# Antibody design against an exposed strand of a TGS domain-containing protein

An exposed β-strand poses a mixed chemical problem: its backbone offers hydrogen bonds in a fixed geometry, while its side chains put charged and greasy groups next to one another. The target, a TGS domain-containing protein from unclassified Chloroflexota, presents such a strand near its N-terminus and the end of a helix. The binder is an antibody Fv.

Target sequence: MFEMIISVQLHTILQRQTPEGLVRAMEVSLSDGCTIADLIAHLGIKLSPDALLIAVNGRVADVHQPLSNGDHINLMPAISGG

Starting Fv: VH: QVQLVQSGAEVKKPGSSVKVSCKASGGSSRIPYASWVRQAPGQGLEWMGWILLSKGEANYAQKFQGRVIITADESSNTAYMELNSLKSEDTAVYYCAKDSEVIRNLETGTALFYIDIWGQGTMVTVSS VL: DIVLTQTPLSLPVSLGDQASISCRSSQSLLQSNGKNYLHWYLQKPGQSPKLLIYKASNRASGVPDRFSGSGSGTDFTLKISRVEAEDLGVYFCSQSVSSNGETFGAGTKLELK

Modelled complex:
Amino acid sequence: MFEMIISVQLHTILQRQTPEGLVRAMEVSLSDGCTIADLIAHLGIKLSPDALLIAVNGRVADVHQPLSNGDHINLMPAISGG
Amino acid sequence: QVQLVQSGAEVKKPGSSVKVSCKASGGSSRIPYASWVRQAPGQGLEWMGWILLSKGEANYAQKFQGRVIITADESSNTAYMELNSLKSEDTAVYYCAKDSEVIRNLETGTALFYIDIWGQGTMVTVSS
Amino acid sequence: DIVLTQTPLSLPVSLGDQASISCRSSQSLLQSNGKNYLHWYLQKPGQSPKLLIYKASNRASGVPDRFSGSGSGTDFTLKISRVEAEDLGVYFCSQSVSSNGETFGAGTKLELK
Repeated sequence: MFEMIISVQLHTILQRQTPEGLVRAMEVSLSDGCTIADLIAHLGIKLSPDALLIAVNGRVADVHQPLSNGDHINLMPAISGG
Repeated sequence: QVQLVQSGAEVKKPGSSVKVSCKASGGSSRIPYASWVRQAPGQGLEWMGWILLSKGEANYAQKFQGRVIITADESSNTAYMELNSLKSEDTAVYYCAKDSEVIRNLETGTALFYIDIWGQGTMVTVSS
Repeated sequence: DIVLTQTPLSLPVSLGDQASISCRSSQSLLQSNGKNYLHWYLQKPGQSPKLLIYKASNRASGVPDRFSGSGSGTDFTLKISRVEAEDLGVYFCSQSVSSNGETFGAGTKLELK
């Protein structure tokens, strides 16, 4: 079984309040072959794909994109300020 | 299927150190995170610490802080645990284990995970 | 620190019995992703622990469906619907939400009467 490590940055309303503070940045391990959709489910993010802007290594992506070891993921609401 | 293979049993004197190795083999053998857990004869399980192999970043249980050093060689998929200033109370089986589905908060260091696969264990006996 | 209290510490059974083991946590193990980070392991005599149940209710690969986990927050239960000889050994619960890493319950020895 192969697992990959990715980093995830959560923005704005996706950030999570815990007793220890606000969760903005995390490292996540997942099985090889997992997609961004699998990551979103693993983190318990409930916004639909239409409501998310997803960047992988600085480039816009969709939920079907496979993850690779070392990927940097930014997740944010698709509409901000408007 | 991934297996964790540990170095052999050791007999040590009080005041010395021990270094146990743990190599992942089989399948696609890369392990992102590994934990070390020990069990004294007839006793329960006691988590010692863990390491992110790719960065060599380790975290230790408070009880072992200052006596344990966990390191890794990512290129060989091998983790190491060194316990210093051994006492008779350190007589135990030492397990390495693969941590799975890790979510680590980078601001607090808190992590969510479970242990998936355990090594066979390494008996360390500390006696004069 | 989070303390896990297992009951009973010893559980004598006959083969074919239903068995139930409790694990109580001093703090909630339910996390913001909606999952409880409480896990169950079986250690047979002379062997390493093996994962049975992860995140309260998920069976690990190869674990028979006679094993089930339930509970949320602070109270968790492992059930074996019909004990077989291969199920004998010590059962540990563990949590993995503490900033000091993982802790384990004291264990429950499942043994023949």

All structures and effects on binding here are computed, not measured. Heavy- and light-chain residues carry the prefixes H: and L:, and unprefixed residues belong to the target. Numbering runs sequentially along each chain rather than following an antibody scheme.

At the outset, CDR-H3 pairs with the strand from A25 to S29, CDR-H1 meets the N-terminal segment, and CDR-L1 reaches the helix end at H42 and L43. Each mutant is built from and compared with the template, the best design so far.

## 1. H:K98→L/H:D99→L

What happens to predicted binding with H:K98→L/H:D99→L is that it goes up. At the base of CDR-H3, H:K98 gives up a salt bridge to E3, while position H:99 only grazes E3 either way. H:Y33 loses its hydrogen bond to E27, but H:V2 now meets F2 and H:R30 pairs with D32. Neither leucine makes a firm target contact, so the benefit may be indirect. This mutant becomes the template.

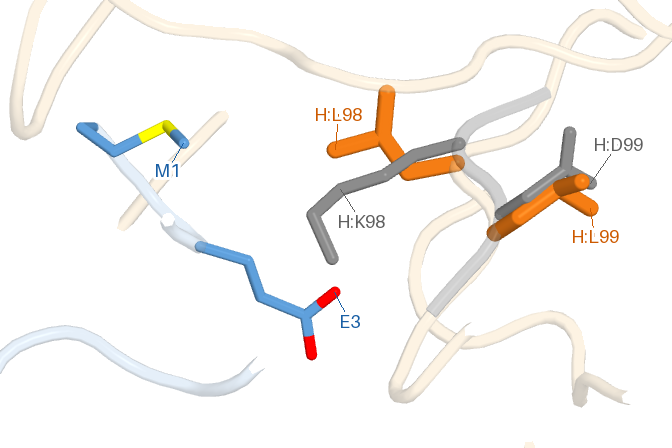
H:K98→L/H:D99→L near M1 and E3, with old side chains in gray, new ones in orange and target residues in blue. Each close-up shows one of several predicted models, with close polar atoms joined by dashes; a bond that most other predictions lack is treated as absent in the text.

## 2. H:S28→K/L:N33→D

The thing to know about H:S28→K/L:N33→D is that it greatly weakens the modelled interaction. In CDR-H1, lysine rests against F2, which serine only brushed. In CDR-L1, aspartate stays against L43 but cannot donate asparagine's hydrogen bond to the H42 backbone. L:K35 bonds to that backbone instead, and the H:E101 backbone loses its bond to H42. Neither substitution can be blamed alone.

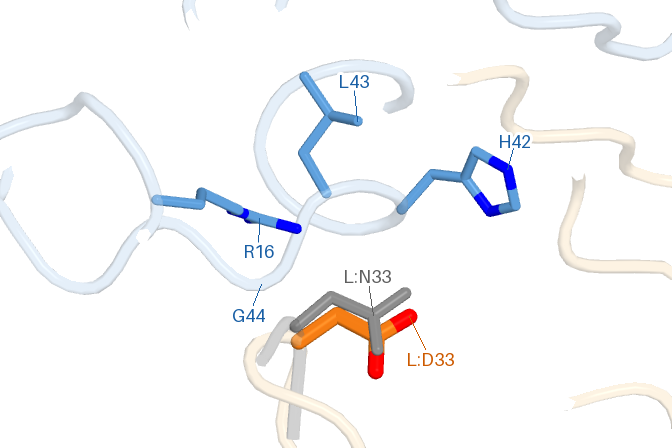
L:N33→D beside R16, H42, L43 and G44.

## 3. H:L106→V/L:Y37→Q

Here's the takeaway for H:L106→V/L:Y37→Q: predicted binding deteriorates. Valine in CDR-H3 keeps leucine's backbone pairing with A25 and its contact with A25, M26 and E27. Glutamine in CDR-L1 loses tyrosine's faint contact with H42. New hydrogen bonds join H:E101 to S29 and L:K55 to H42, so the contacts do not readily explain the decline.

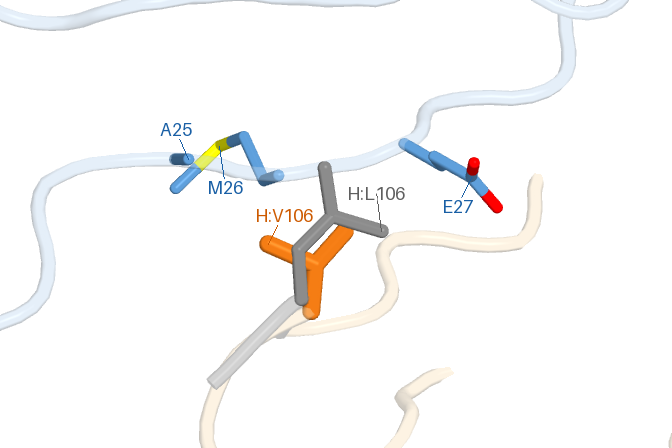
H:L106→V alongside A25, M26 and E27.

## 4. H:I103→Y

With H:I103→Y, computed binding goes down sharply. This CDR-H3 isoleucine lies between strand and helix, touching M26, H42 and L43. Tyrosine keeps M26 and L43 but loses H42. The hydrogen bonds from H:E101 and L:N33 to H42 also disappear, as does the contact of H:N105 with V23. The ring is probably too large for this space and displaces its neighbours.

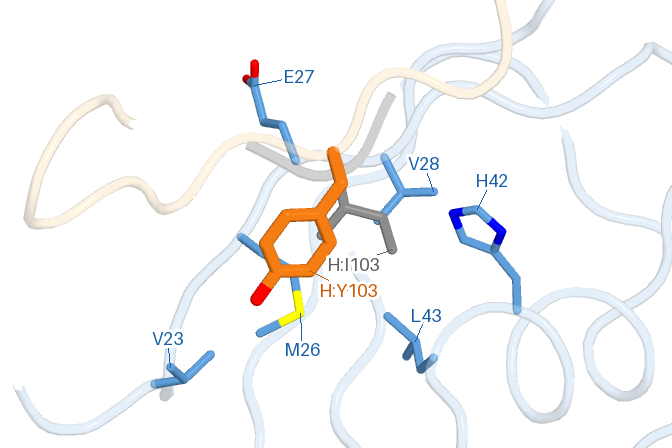
H:I103→Y among V23, M26, E27, V28, H42 and L43.

## 5. H:V102→S/L:K35→I

The point about H:V102→S/L:K35→I is that it severely weakens the predicted interaction. Serine preserves the CDR-H3 backbone pairing with S29 and adds a side-chain hydrogen bond, while isoleucine in CDR-L1 drops lysine's bond to the A41 backbone. H:E101 switches its backbone bond from H42 to S29, H:V2 leaves F2, and H:P32 leaves E3. Serine may hold an extended backbone less well than valine, though its effect is not isolated.

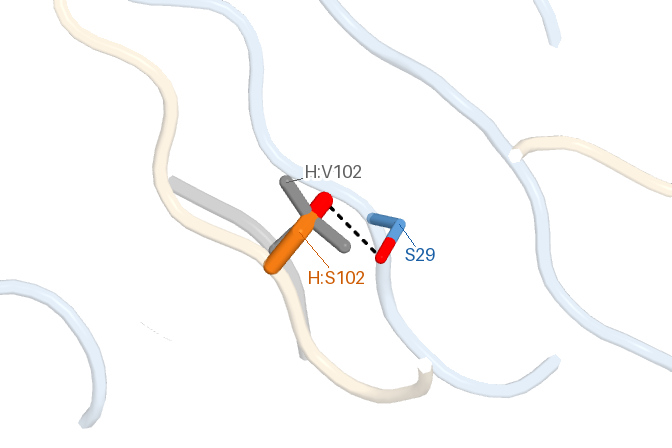
H:V102→S opposite S29.

## 6. H:R30→Y/L:N33→D

The takeaway for H:R30→Y/L:N33→D is that modelled binding deteriorates. In CDR-H1, arginine's salt bridge to D32 and contact with N69 give way to a tyrosine that lies against M1 and pairs with the F2 backbone. The CDR-L1 aspartate makes only glancing contacts. L:K35 again takes over the bond to the H42 backbone, H:E101 loses its bond to H42, and H:I103 leaves L43. The new contacts apparently fail to cover the combined losses.

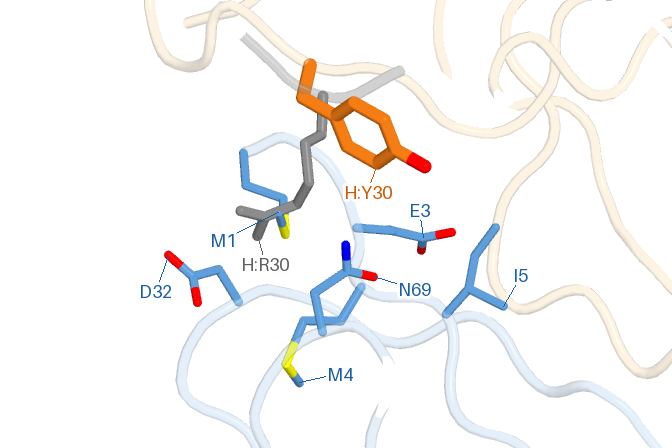
H:R30→Y with M1, E3, D32 and N69 among the surrounding residues.

## 7. H:N105→L

What happens with H:N105→L is that predicted binding rises. Asparagine at this CDR-H3 position touches V23, whereas leucine reaches both V23 and M26. Nearby, H:E107 gains contact with V23 and hydrogen bonds to the R24 and A25 backbones, although H:I103 leaves L43 and L:K35 loses its bond to A41. A hydrocarbon side chain likely suits this nonpolar patch better than an amide, which is costly to strip of water. The leucine joins the template.

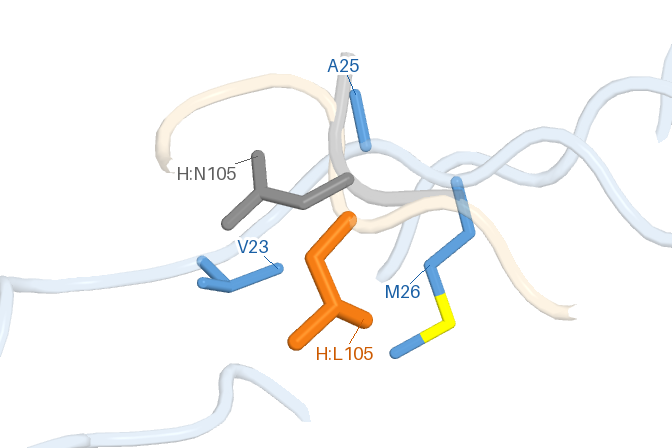
H:N105→L next to V23, A25 and M26.

## 8. H:V102→T/H:I117→Y

The thing to know about H:V102→T/H:I117→Y is that it weakens the computed interaction. Threonine retains valine's branched shape and its backbone bonds to S29. At the end of CDR-H3, neither isoleucine nor tyrosine has a lasting target contact. H:I103 gains V28 and H:R104 settles against E27, so no lost contact accounts for the result. Added polarity at H:102 or added bulk at H:117 could be responsible.

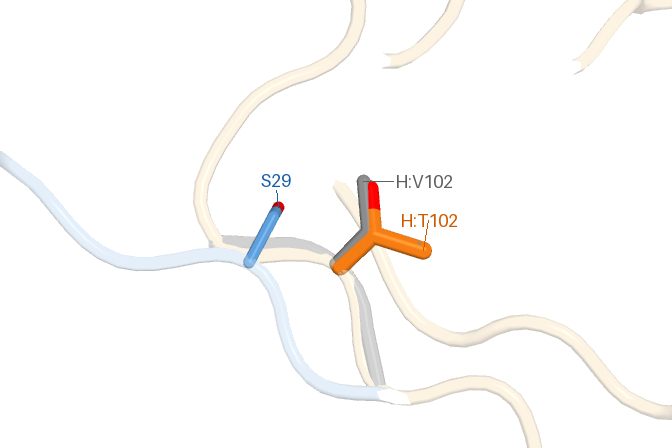
H:V102→T facing S29.

## 9. H:T108→N

Here's the takeaway for H:T108→N: binding is expected to deteriorate. Both side chains rest against E20 from CDR-H3, but H:I103 loses contact with M26 in the mutant. Threonine's branching may help set the loop's shape, so that replacing it disturbs packing several residues away.

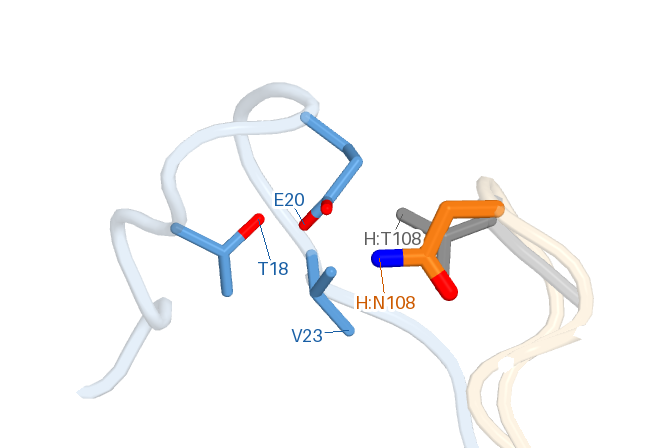
H:T108→N near T18, E20 and V23.

## 10. H:S29→L/H:D116→R

With H:S29→L/H:D116→R, modelled binding goes up. Neither original residue engages the target consistently. The CDR-H1 leucine just brushes M1, while the CDR-H3 arginine lies against F2, plausibly because its long, cationic side chain suits an aromatic ring. E3 also gains backbone pairing with H:R30 and a hydrogen bond from H:S100. The credit cannot be divided, and both substitutions enter the template.

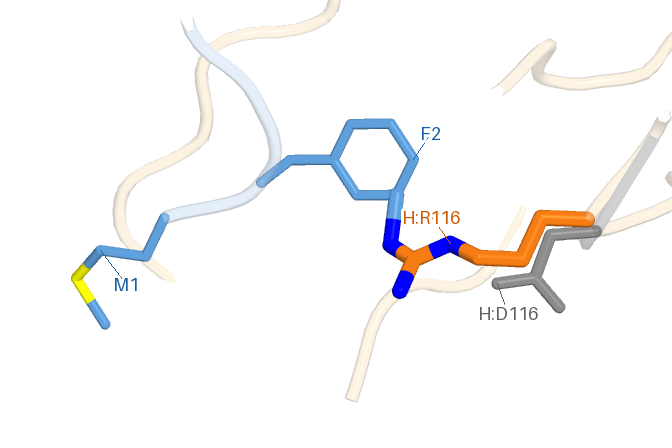
H:D116→R beside M1 and F2.

## 11. H:R116→A/L:Y37→K

The point about H:R116→A/L:Y37→K is that it greatly weakens the predicted interaction. Alanine no longer reaches F2, and lysine in CDR-L1 loses tyrosine's light touch on H42. The Fv shifts on the target, and the backbone bonds from H:R30 to E3 and H:E101 to H42 break. This fits a supporting role for H:R116, but the new light-chain charge may also contribute.

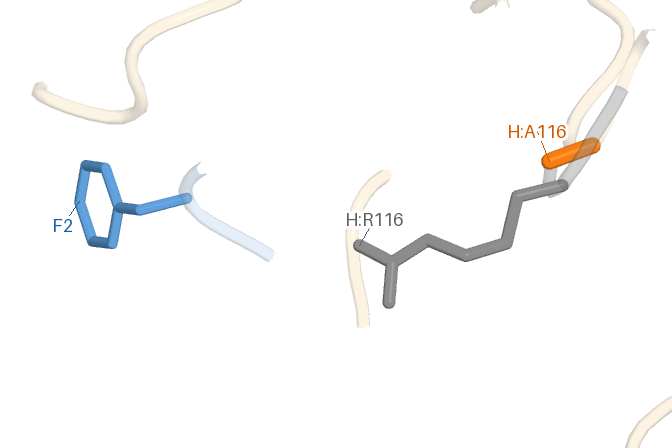
H:R116→A near F2.

## 12. H:R104→S/H:E107→D

The takeaway for H:R104→S/H:E107→D is that computed binding deteriorates badly. In the template's CDR-H3, H:R104 holds E27 through backbone pairing and a salt bridge. H:E107 forms a salt bridge with R24 and bonds to the R24 and A25 backbones. The mutant cannot be placed reliably on the target, so its contacts are unknown. Removing one charge and shortening the reach of the other may undo the loop's electrostatic match.

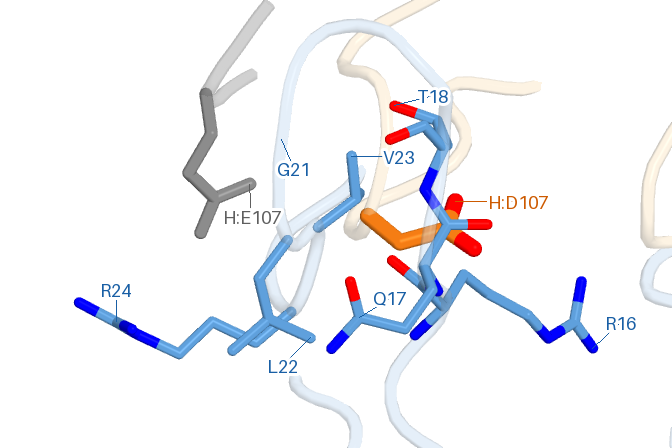
H:E107→D, with the mutant overlaid on the template's pose, near R16, T18, L22, V23 and R24.

## 13. H:L106→M/L:K35→T

What happens to predicted binding with H:L106→M/L:K35→T is that it stays roughly put. Methionine reproduces leucine's backbone pairing with A25 and its contact with A25, M26 and E27, suggesting that another flexible hydrophobic residue can serve here. Threonine in CDR-L1 gives up only marginal contacts with A41 and H42. Neither substitution is carried forward.

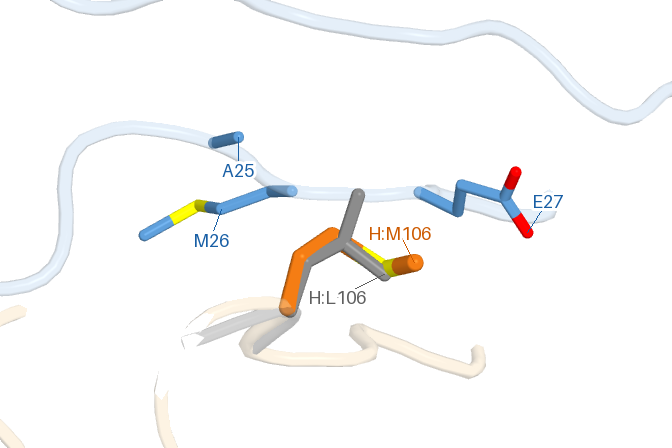
H:L106→M alongside A25, M26 and E27.

## 14. H:E101→Y

The thing to know about H:E101→Y is that it weakens the modelled interaction. The CDR-H3 glutamate lies against H42, with its backbone bonded to E3 and H42. Tyrosine keeps these contacts, spreads over E3, L30 and S31, and adds hydrogen bonds to S29 and S31. The contacts leave this outcome unexplained, and show that a larger footprint need not be a better one.

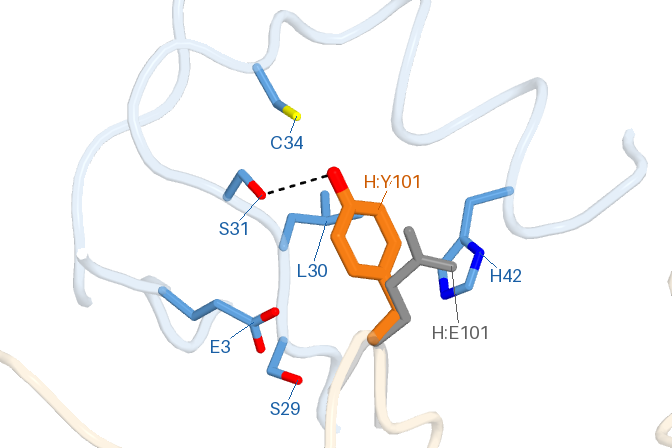
H:E101→Y among E3, S29, L30, S31, C34 and H42.

## 15. H:S100→G/L:S32→D

Here's the takeaway for H:S100→G/L:S32→D: predicted binding deteriorates. Glycine removes the CDR-H3 serine's hydrogen bond to E3 and may loosen the loop. In CDR-L1, aspartate touches R16 as serine does, forming no salt bridge despite the opposite charges. Either change could carry the cost.

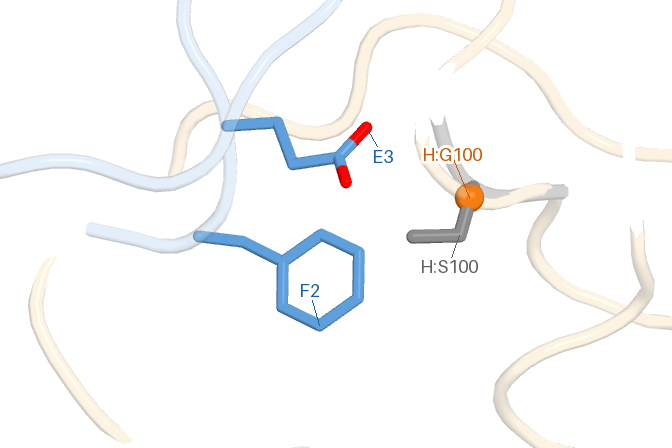
H:S100→G next to F2 and E3.

## 16. H:I31→Y/H:E107→Y

With H:I31→Y/H:E107→Y, computed binding goes down. The CDR-H1 tyrosine trades F2 for M1 and E3. The CDR-H3 tyrosine loses glutamate's whole network with V23, R24 and A25, including the salt bridge. H:R30 also loses N69 and a bond to the E3 backbone, and H:E101 loses its bond to H42. The missing carboxylate is a plausible cause, but it is not tested separately.

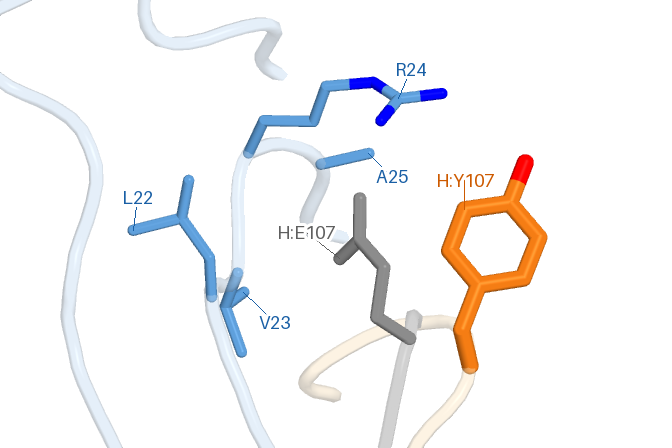
H:E107→Y near L22, V23, R24 and A25.

## 17. L:N33→D

The point about L:N33→D alone is that it weakens the predicted interaction. Contact with L43 survives, but the hydrogen bond to the H42 backbone does not. As in mutants 2 and 6, L:K35 steps in and H:E101 loses its bond to H42. Backbone carbonyls at a helix's C-terminal end favor donors and repel negative charge, which probably explains the preference for asparagine.

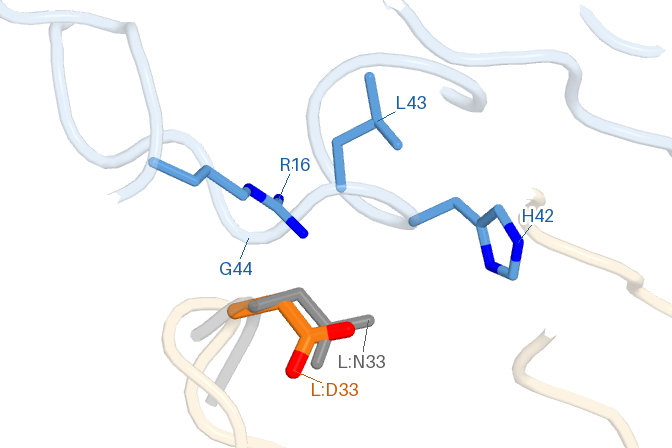
L:N33→D with R16, H42, L43 and G44.

## The resulting design

Mutant 10 is the best overall, with far better predicted binding than the starting Fv and a confidently modelled interface. It carries H:S29→L/H:K98→L/H:D99→L/H:N105→L/H:D116→R.

Final Fv: VH: QVQLVQSGAEVKKPGSSVKVSCKASGGSLRIPYASWVRQAPGQGLEWMGWILLSKGEANYAQKFQGRVIITADESSNTAYMELNSLKSEDTAVYYCALLSEVIRLLETGTALFYIRIWGQGTMVTVSS VL: DIVLTQTPLSLPVSLGDQASISCRSSQSLLQSNGKNYLHWYLQKPGQSPKLLIYKASNRASGVPDRFSGSGSGTDFTLKISRVEAEDLGVYFCSQSVSSNGETFGAGTKLELK

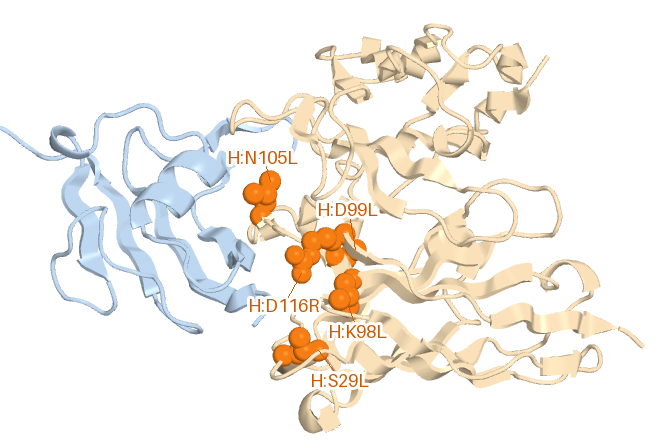
The final complex, with the target in pale blue, the binder in pale orange and side chains that differ from the start as orange spheres.

## What this target wants

The predictions favor a CDR-H3 that runs along the target strand, with the backbones of H:V102, H:R104 and H:L106 paired to S29, E27 and A25. Moderately sized hydrophobic side chains suit this stretch. Single substitutions support isoleucine over tyrosine at H:103 and leucine over asparagine at H:105. Paired substitutions point less firmly to valine at H:102 and leucine or methionine at H:106.

Around that core, the favored designs keep long, complementary charges, with H:R104 facing E27, H:E107 facing R24 and H:R30 facing D32, though none is varied alone. They offer the helix end a neutral donor at L:N33 and retain H:E101 and H:T108. Near the target's N-terminus, they favor leucines at H:98 and H:99 together and H:L29 combined with H:R116, covering F2 while H:S100 bonds to E3.

The predictions argue against tyrosine at H:101 or H:103, asparagine at H:108 and aspartate at L:33. With less certainty, they also discourage polar residues at H:102, replacing L:Y37, and shortening H:R104 and H:E107 together. Many mutants with weaker predicted binding lose the bond between the H:E101 backbone and H42, so preserving that geometry looks like a better guide than simply adding contacts.